Nanobody substitutions against a type 11 methyltransferase

The target is a type 11 methyltransferase from Actinomycetes, and the sequence used may be a single domain of it. Its binding site spans helices, strands and loops, with a mostly nonpolar surface and some charged side chains.

Target sequence: MNEGYVEGFAQAYDRFWHPYPNKSAKALLKLVRSAAPQARRVLDVGCGTGIVAEHFLQAGFGVTGIDRSPAMLALARARLGDGPALYEADAADFTMDEQFPVVVSTYDIPNHLDDLDRVAAYLGCVYRATAPGGLFAFDIATVEGLRGMNKVQIRDTEEAILLFRGALNEAAGLGFYRISGVVQAADGRYDRFETTMTNIVVPVDRVLSLMADTGWVDSYVASPDDLLTPLPEPPEDLPHLYLVGHKQA

Starting nanobody (VHH, 120 residues): QVQLVESGGGLVQAGGSLRLSCAASGKTYGIDLMAWYRQAPGKQRELVAAILRDGKTTYADFVKGRFTISRGNAKNTVYLQMNSLSVEDTAVYYCATVILPMPIQAEMYWGQGTQVTVSS

Structure prediction before any mutation:
């Protein structure tokens, strides 16, 4: 039986919330090897469960990761072992003791910040942590990506019946995403479950403007499939984009 | 909403063995990590061993092959087999679990701890 037919609560969550971070990590490594061939250290801002960081570690980089969640850092430590330095820090309010030739940040961190002032703070914190001549690559969910979540999805498994609902208010620039339903307890009864999060719309042109205001140079937008090729215009039809910026030497 | 109960701690002579158990109850679906941590007096809590949902295991360097983490058949129980114990292993051992309901959000739960004392 192929795993696509067997659904548990954890598998339903994984499909809904776990994009393809291995693909992202490979694309980021290709970018770094081409654009910063002398770099041997990387900072992973919002390192989460450590999947992207693990790719860099396996490629021989010295890895430092930050995340605001101690629970995420527990997962990252379990994945990465004792070698990489991991710190609890807010992506929009942190200071590092050193600067890095490469900084990466995945999982659309800007969309999970409270507002565009916090996005500007994030870009500033990363800028200060980036060495002269260094580069920064990060991703965002576009308006089109957030529209794609503006729907109802149901996962019905023996362990859980879950309702995934996204609602995007484009005029207010806010997305609301709720998972609710019932999850089976050890005694066979079902407990009600719900969790919510919000996302902000981060228009690509506004992000590029904020990067320029911060001091990033030679910034461009790229498809997740090819981080080396600048897109001539930010495509409105892609749900997910990368941005790359540089700090002058 | 997850409760963790450790057992198996106690007093043991150096060179001896103990097996710690941790049972999770409550809303235990979606567990991404079960782990053992320890805290010796005056020291920070540190990871001992972890097992991820896919069965991958990780051990702190100080374990040096002496400890083995494993999961019980029900997936809500984790064990730590501790062999070749030394005085430096004396600590309160904590079971922990992480549930990852969202990509950027995780929930971490701790047990109350079980004392392991290794006498020379």
């Amino acid at each position: 039986m192929n795993e696509g037919y067997v659904e548990g609560f954890a598998q339903a969550y994984d499909r809904f919330w776990h994009p393809y971070p291995n693909k992202s990590a490979k694309a980021l490594l290709k970018l770094v090897r081409s654009a910063a061939p002398q770099a041997r250290r990387v900072l992973d801002v919002g390192c989460g469960t450590g999947i992207v960081a693990e790719h860099f570690l396996q490629a021989g980089f010295g890895v430092t990761g930050i995340d605001r969640s101690p629970a995420m850092l527990a997962l990252a430590r379990a994945r990465l072992g004792d070698g990489p330095a991991l710190y609890e820090a807010d992506a929009a309010d942190f200071t590092m003791d050193e600067q890095f030739p490469v900084v990466v940040s995945t999982y659309d961190i800007p969309n999970h910040l409270d507002d565009l002032d916090r996005v500007a703070a994030y870009l500033g914190c990363v800028y200060r942590a980036t060495a002269p001549g260094g580069l920064f690559a990060f991703d965002i969910a576009t308006v089109e990506g957030l529209r794609g979540m503006n729907k109802v999805q149901i996962r019905d498994t023996e362990e859980a019946i879950l309702l995934f609902r996204g609602a995007l208010n484009e005029a207010a620039g806010l997305g609301f995403y709720r998972i609710s339903g019932v999850v089976q307890a050890a005694d066979g009864r079902y407990d009600r479950f719900e969790t919510t999060m919000t996302n902000i719309v981060v228009p690509v042109d506004r992000v590029l403007s904020l990067m320029a205001d911060t001091g990033w140079v030679d910034s461009y937008v790229a498809s997740p499939d090819d981080l080396l090729t600048p897109l001539p215009e930010p495509p409105e039809d892609l749900p997910h984009l990368y941005l790359v910026g540089h700090k002058q030497a | 909403q997850v409760q963790l109960v450790e057992s198996g701690g106690g007093l043991v002579q150096a060179g001896g063995s103990l097996r710690l158990s941790c049972a999770a109850s409550g809303k235990t679906y979606g567990i991404d990590l079960m782990a053992w941590y320890r805290q010796a007096p005056g020291k920070q809590r540190e990871l001992v061993a972890a097992i991820l949902r896919d069965g991958k295991t990780t051990y702190a360097d100080f374990v040096k092959g002496r400890f083995t983490i494993s999961r019980g058949n029900a997936k809500n129980t984790v064990y730590l087999q501790m062999n070749s114990l030394s005085v430096e292993d004396t600590a309160v051992y904590y079971c922990a679990t992480v549930i990852l309901p969202m990509p950027i959000q995780a929930e971490m739960y701790w047990g109350q701890g079980t004392q392991v004392t290794v006498s020379s």

All structures and binding effects described here are computed, and none is measured in a laboratory. Numbering runs sequentially along each chain, without an antibody scheme, and residues belong to the binder unless identified as the target's. Each design is compared with the parent sequence, the best design up to that point.

A50W puts a large aromatic side chain in CDR2, where A50 only grazes target A78. Predicted binding is weaker, and the starting design remains the parent sequence. The variant cannot be placed reliably on the target, possibly because tryptophan needs more room than this helix leaves.

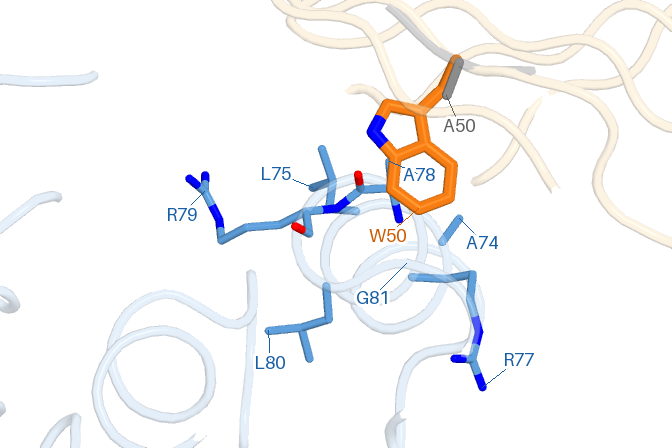
A50W is overlaid on the parent's pose near target A74, R77 and A78, with the old side chain gray, the new one orange and target residues blue. These views use one predicted model apiece and draw its polar contacts as dashes; the discussion ignores those that don't recur across predictions.

M108Y replaces a CDR3 methionine that rests against target A71 and A74. The result is a predicted loss, so M108 stays. No dependable binding arrangement emerges. A flexible methionine may fit these small helix residues better than a rigid ring does.

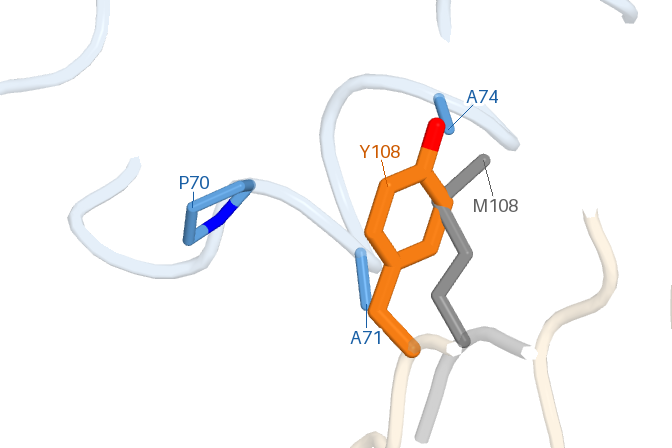
M108Y is shown beside target P70, A71 and A74.

I104T changes a CDR3 isoleucine that lies against target H112. This design comes out ahead in the prediction and becomes the parent sequence. T104 keeps the histidine contact, while M102 now reaches target I179 and Q105 hydrogen-bonds to the backbone of target T196. A smaller, more polar side chain probably suits the histidine and lets the neighboring loop settle.

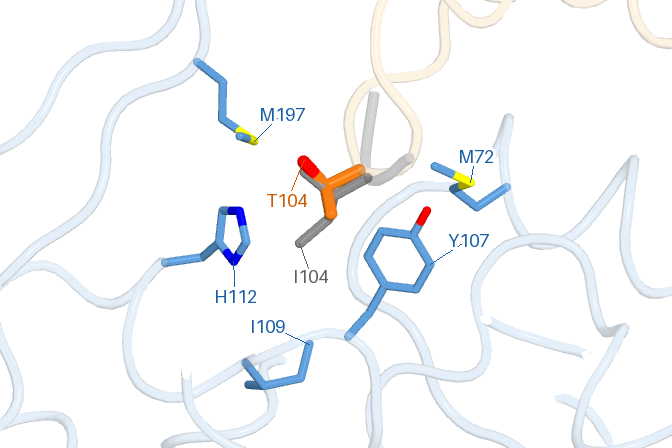
I104T is shown with target M72, Y107 and H112.

E107K reverses the charge of a CDR3 residue in marginal contact with target A71. Predicted binding is essentially unchanged, and the substitution is not carried forward. The lysine is just as peripheral, which suggests that charge matters little here.

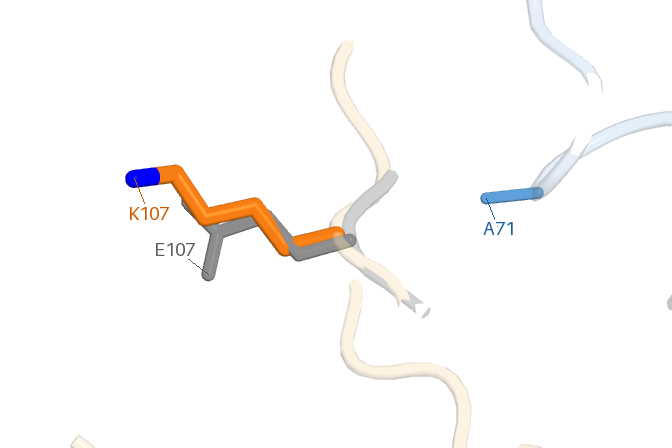
E107K is shown next to target A71.

G55F and M102F introduce phenylalanines in CDR2 and CDR3. G55 has no consistent partner, whereas M102 contacts target W17, I179, T195, T196 and M197 and hydrogen-bonds through its backbone to target Y13. The pair gives a predicted gain, and both enter the parent sequence. F102 loses the hydrogen bond but keeps the packing and adds target Y177, while F55 still has no steady contact. Elsewhere, R53 meets target Y13, K75 meets target A186, and Q105 loses its bond to target T196. The ring at 102 may fill its pocket more completely, but this design cannot divide the credit.

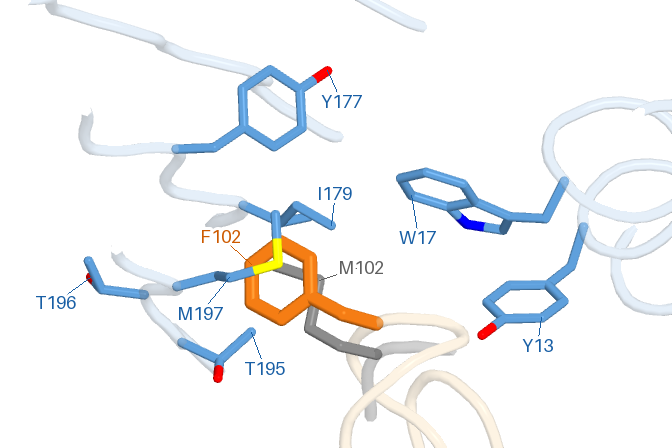
M102F is shown among target Y13, W17, Y177, I179 and M197.

Y29L and P103I alter CDR1 and CDR3. Y29 lies across target F9, Y13, L162, I179, V183 and F193, and P103 sits against target W17 and Y107. Predicted binding is much weaker, and neither is kept. L29 reaches only target F9 and F193, and I103 only target Y107. The recently added R53 and K75 contacts disappear, although the P101 backbone gains a hydrogen bond to target Y13. Reduced nonpolar packing at either position could explain the loss.

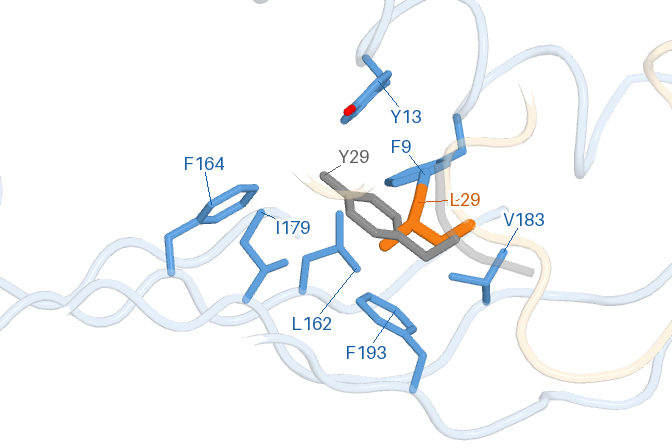
Y29L is shown with target F9, Y13, L162, V183 and F193.

K56Q is paired with A106I. In CDR2, K56 forms a salt bridge with target E54 and lies along target R79, hydrogen-bonding to its backbone. In CDR3, A106 sits against target A71 and M72. The design falls far behind in the prediction and is set aside. Its position on the target is uncertain. Glutamine cannot make the salt bridge and isoleucine may crowd the helix, so either could be responsible.

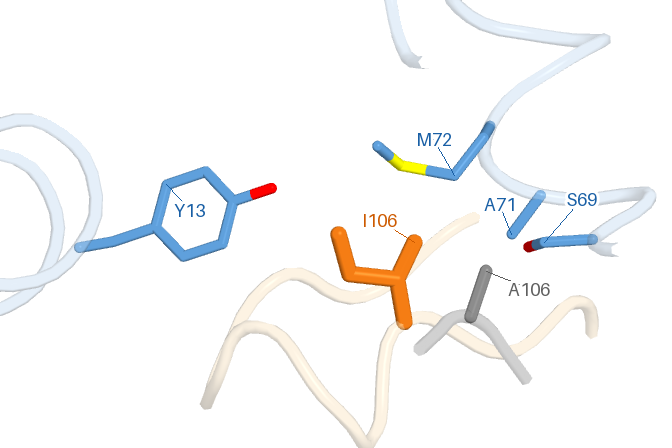
A106I is shown near target S69, A71 and M72.

D32I removes a charge from CDR1, where D32 touches target L75, and L52E adds one to CDR2, where L52 contacts target A78 and R79. Together they are predicted to be very harmful, and the parent sequence stands. There is no reliable model of the complex. Burying a glutamate against the helix is a plausible cost, though the effect of D32I cannot be separated from it.

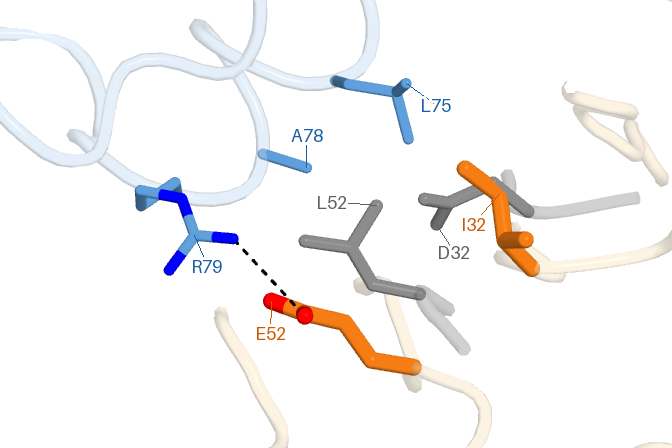
L52E and D32I are shown with target L75, A78 and R79.

F55G restores the original glycine in place of a phenylalanine with no persistent target contact. This brings a predicted loss, so F55 is retained. G55 has no steady partner either, but the binder shifts. F102 and P103 gain contact with target Y13, while D32 leaves target L75 and R53 loses both target Y13 and its salt bridge with target D14. Direct contacts do not explain the value of F55, which may come from restraining the shape of CDR2.

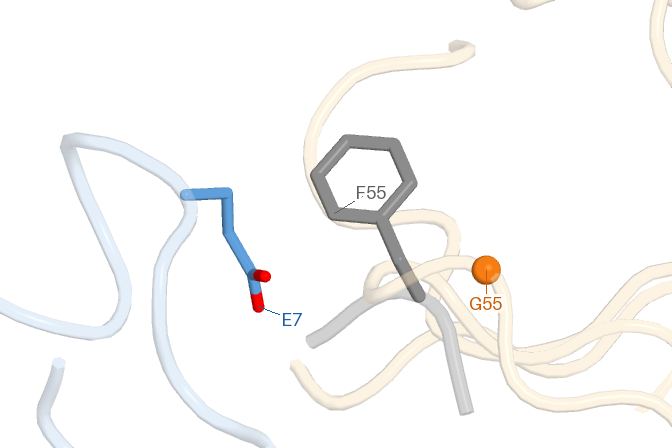
F55G is shown with target E7.

F102Y and A106L enlarge two CDR3 side chains. F102 occupies the pocket formed by target W17, Y177, I179 and T195 through M197, and A106 adjoins target A71 and M72. The predicted loss is large, and both are dropped. The binder finds no well-defined placement. The added hydroxyl may be hard to bury, or leucine may be too bulky at 106, as isoleucine may be.

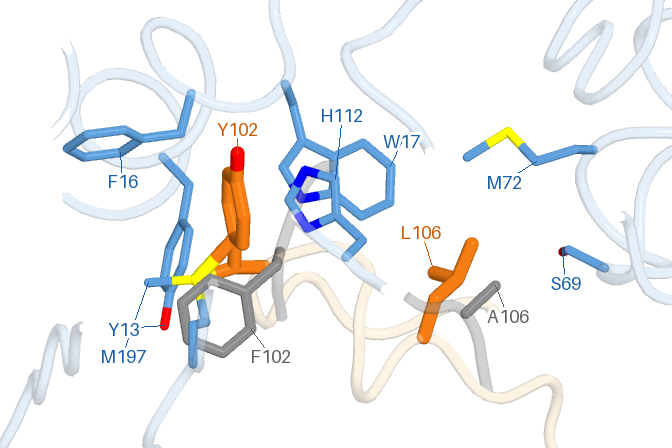
F102Y and A106L are shown with target Y13, W17, M72 and M197.

G26V and P103L replace a CDR1 glycine that brushes target D191 and the proline beside target W17 and Y107. Predicted binding weakens sharply, leaving the parent sequence as it is. The modelled complex is too uncertain to assign contacts. Glycine permits unusual backbone angles and proline restricts them, so either substitution could distort its loop.

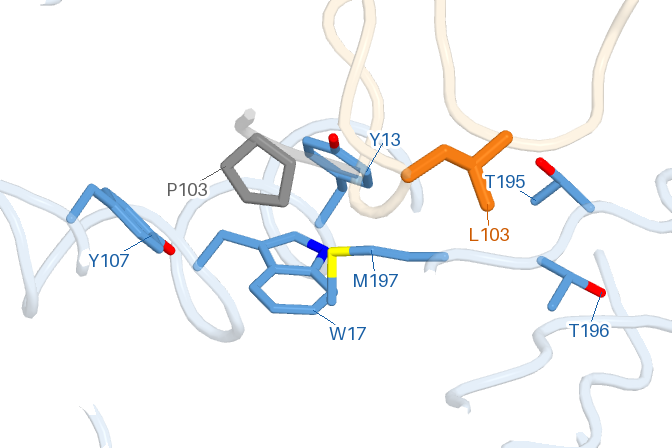
P103L is overlaid on the parent's pose near target Y13, W17 and Y107.

K27W and P101L add nonpolar bulk to CDR1 and CDR3, where K27 touches target F193 and P101 touches target T195. Predicted binding is stronger, and both join the parent sequence. Each keeps its old partner, with W27 adding target F9 and V183, and L101 adding target F9 and F193. The binder shifts so that Y29 leaves target F193 for target E7 and G8, hydrogen-bonding to the latter's backbone. D32 loses its packing against target L75, as does R53 against target Y13. The two loops probably benefit from covering the same aromatic patch together.

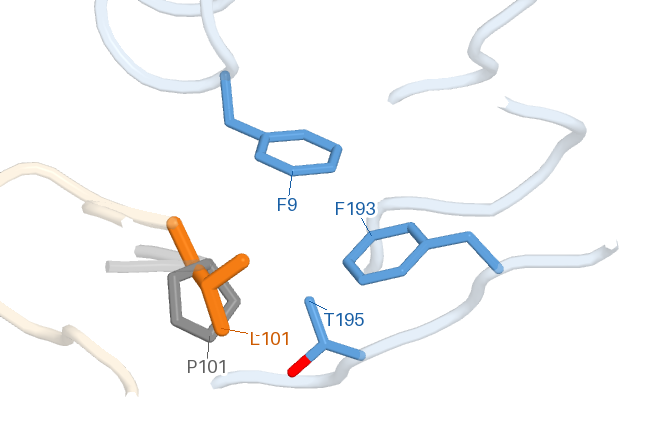
P101L is shown with target F9, F193 and T195.

D32M is combined with F102R. D32 now only skims target Q11 and L75, while F102 contacts target Y13, Y177, I179 and T195 through M197. The design comes out far behind in the prediction and is not kept. M32 rests against target L75. R102 makes hydrogen bonds to target Y13, T195 and T196 but loses target Y177 and I179, and Y29 separates from target E7 and G8. The new bonds probably fail to repay the cost of a charge in this nonpolar pocket, although D32M may also contribute.

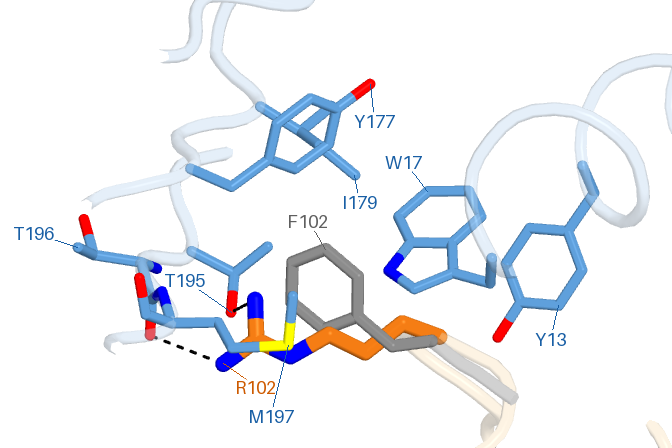
F102R is shown among target Y13, Y177, I179, T195 and T196.

W27F shrinks the ring system that covers target F9, V183 and F193. On its own, it is predicted to be strongly harmful, so W27 stays. F27 holds no steady contact, and Y29 again loses target E7 and G8, while T28 picks up target D191. The reach of tryptophan appears to anchor CDR1 in a way that phenylalanine cannot.

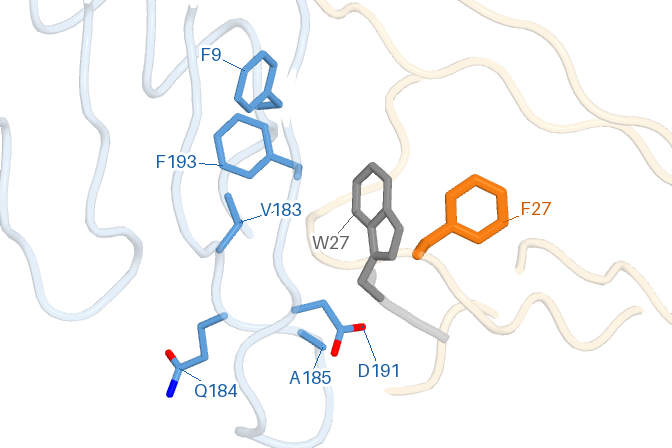
W27F is shown with target F9, V183, D191 and F193.

The best design overall carries K27W, G55F, P101L, M102F and I104T. Its predicted binding is much stronger than that of the starting design, and its interface is modelled with confidence.

Final sequence: QVQLVESGGGLVQAGGSLRLSCAASGWTYGIDLMAWYRQAPGKQRELVAAILRDFKTTYADFVKGRFTISRGNAKNTVYLQMNSLSVEDTAVYYCATVILLFPTQAEMYWGQGTQVTVSS

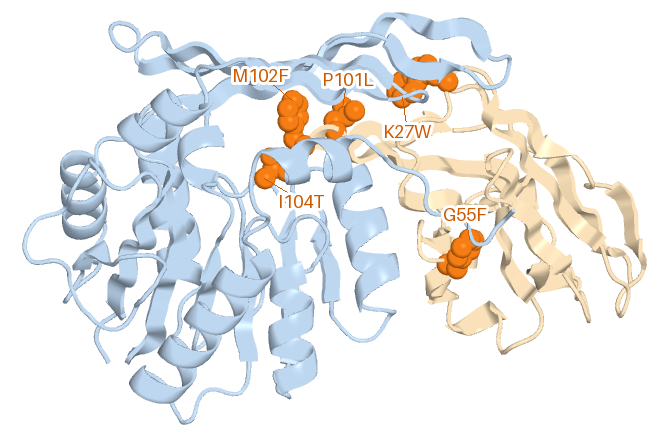
The final complex is shown with the target pale blue, the binder pale orange and the side chains that differ from the start as orange spheres.

The predictions favor a binder that covers the patch around target F9, V183 and F193 with large, mostly nonpolar side chains, here W27, Y29 and L101. They also favor F102 in the pocket by target Y177 and I179, the small polar T104 beside target H112, and phenylalanine over glycine at 55, which touches target N2 in the final model. Single substitutions support the choices at 27, 55 and 104, while those at 29, 101 and 102 rest on paired changes.

Along the helix from target A71 to R79, the favored design keeps small A50 and A106, nonpolar L52, flexible M108, and K56 for its salt bridge to target E54. The predictions argue directly against tryptophan at 50, tyrosine at 108 and phenylalanine at 27. With less certainty, because the substitutions come in pairs, they argue against charge at 52 or 102, a hydroxyl at 102, added bulk at 106, and replacing G26, Y29, D32, K56 or P103.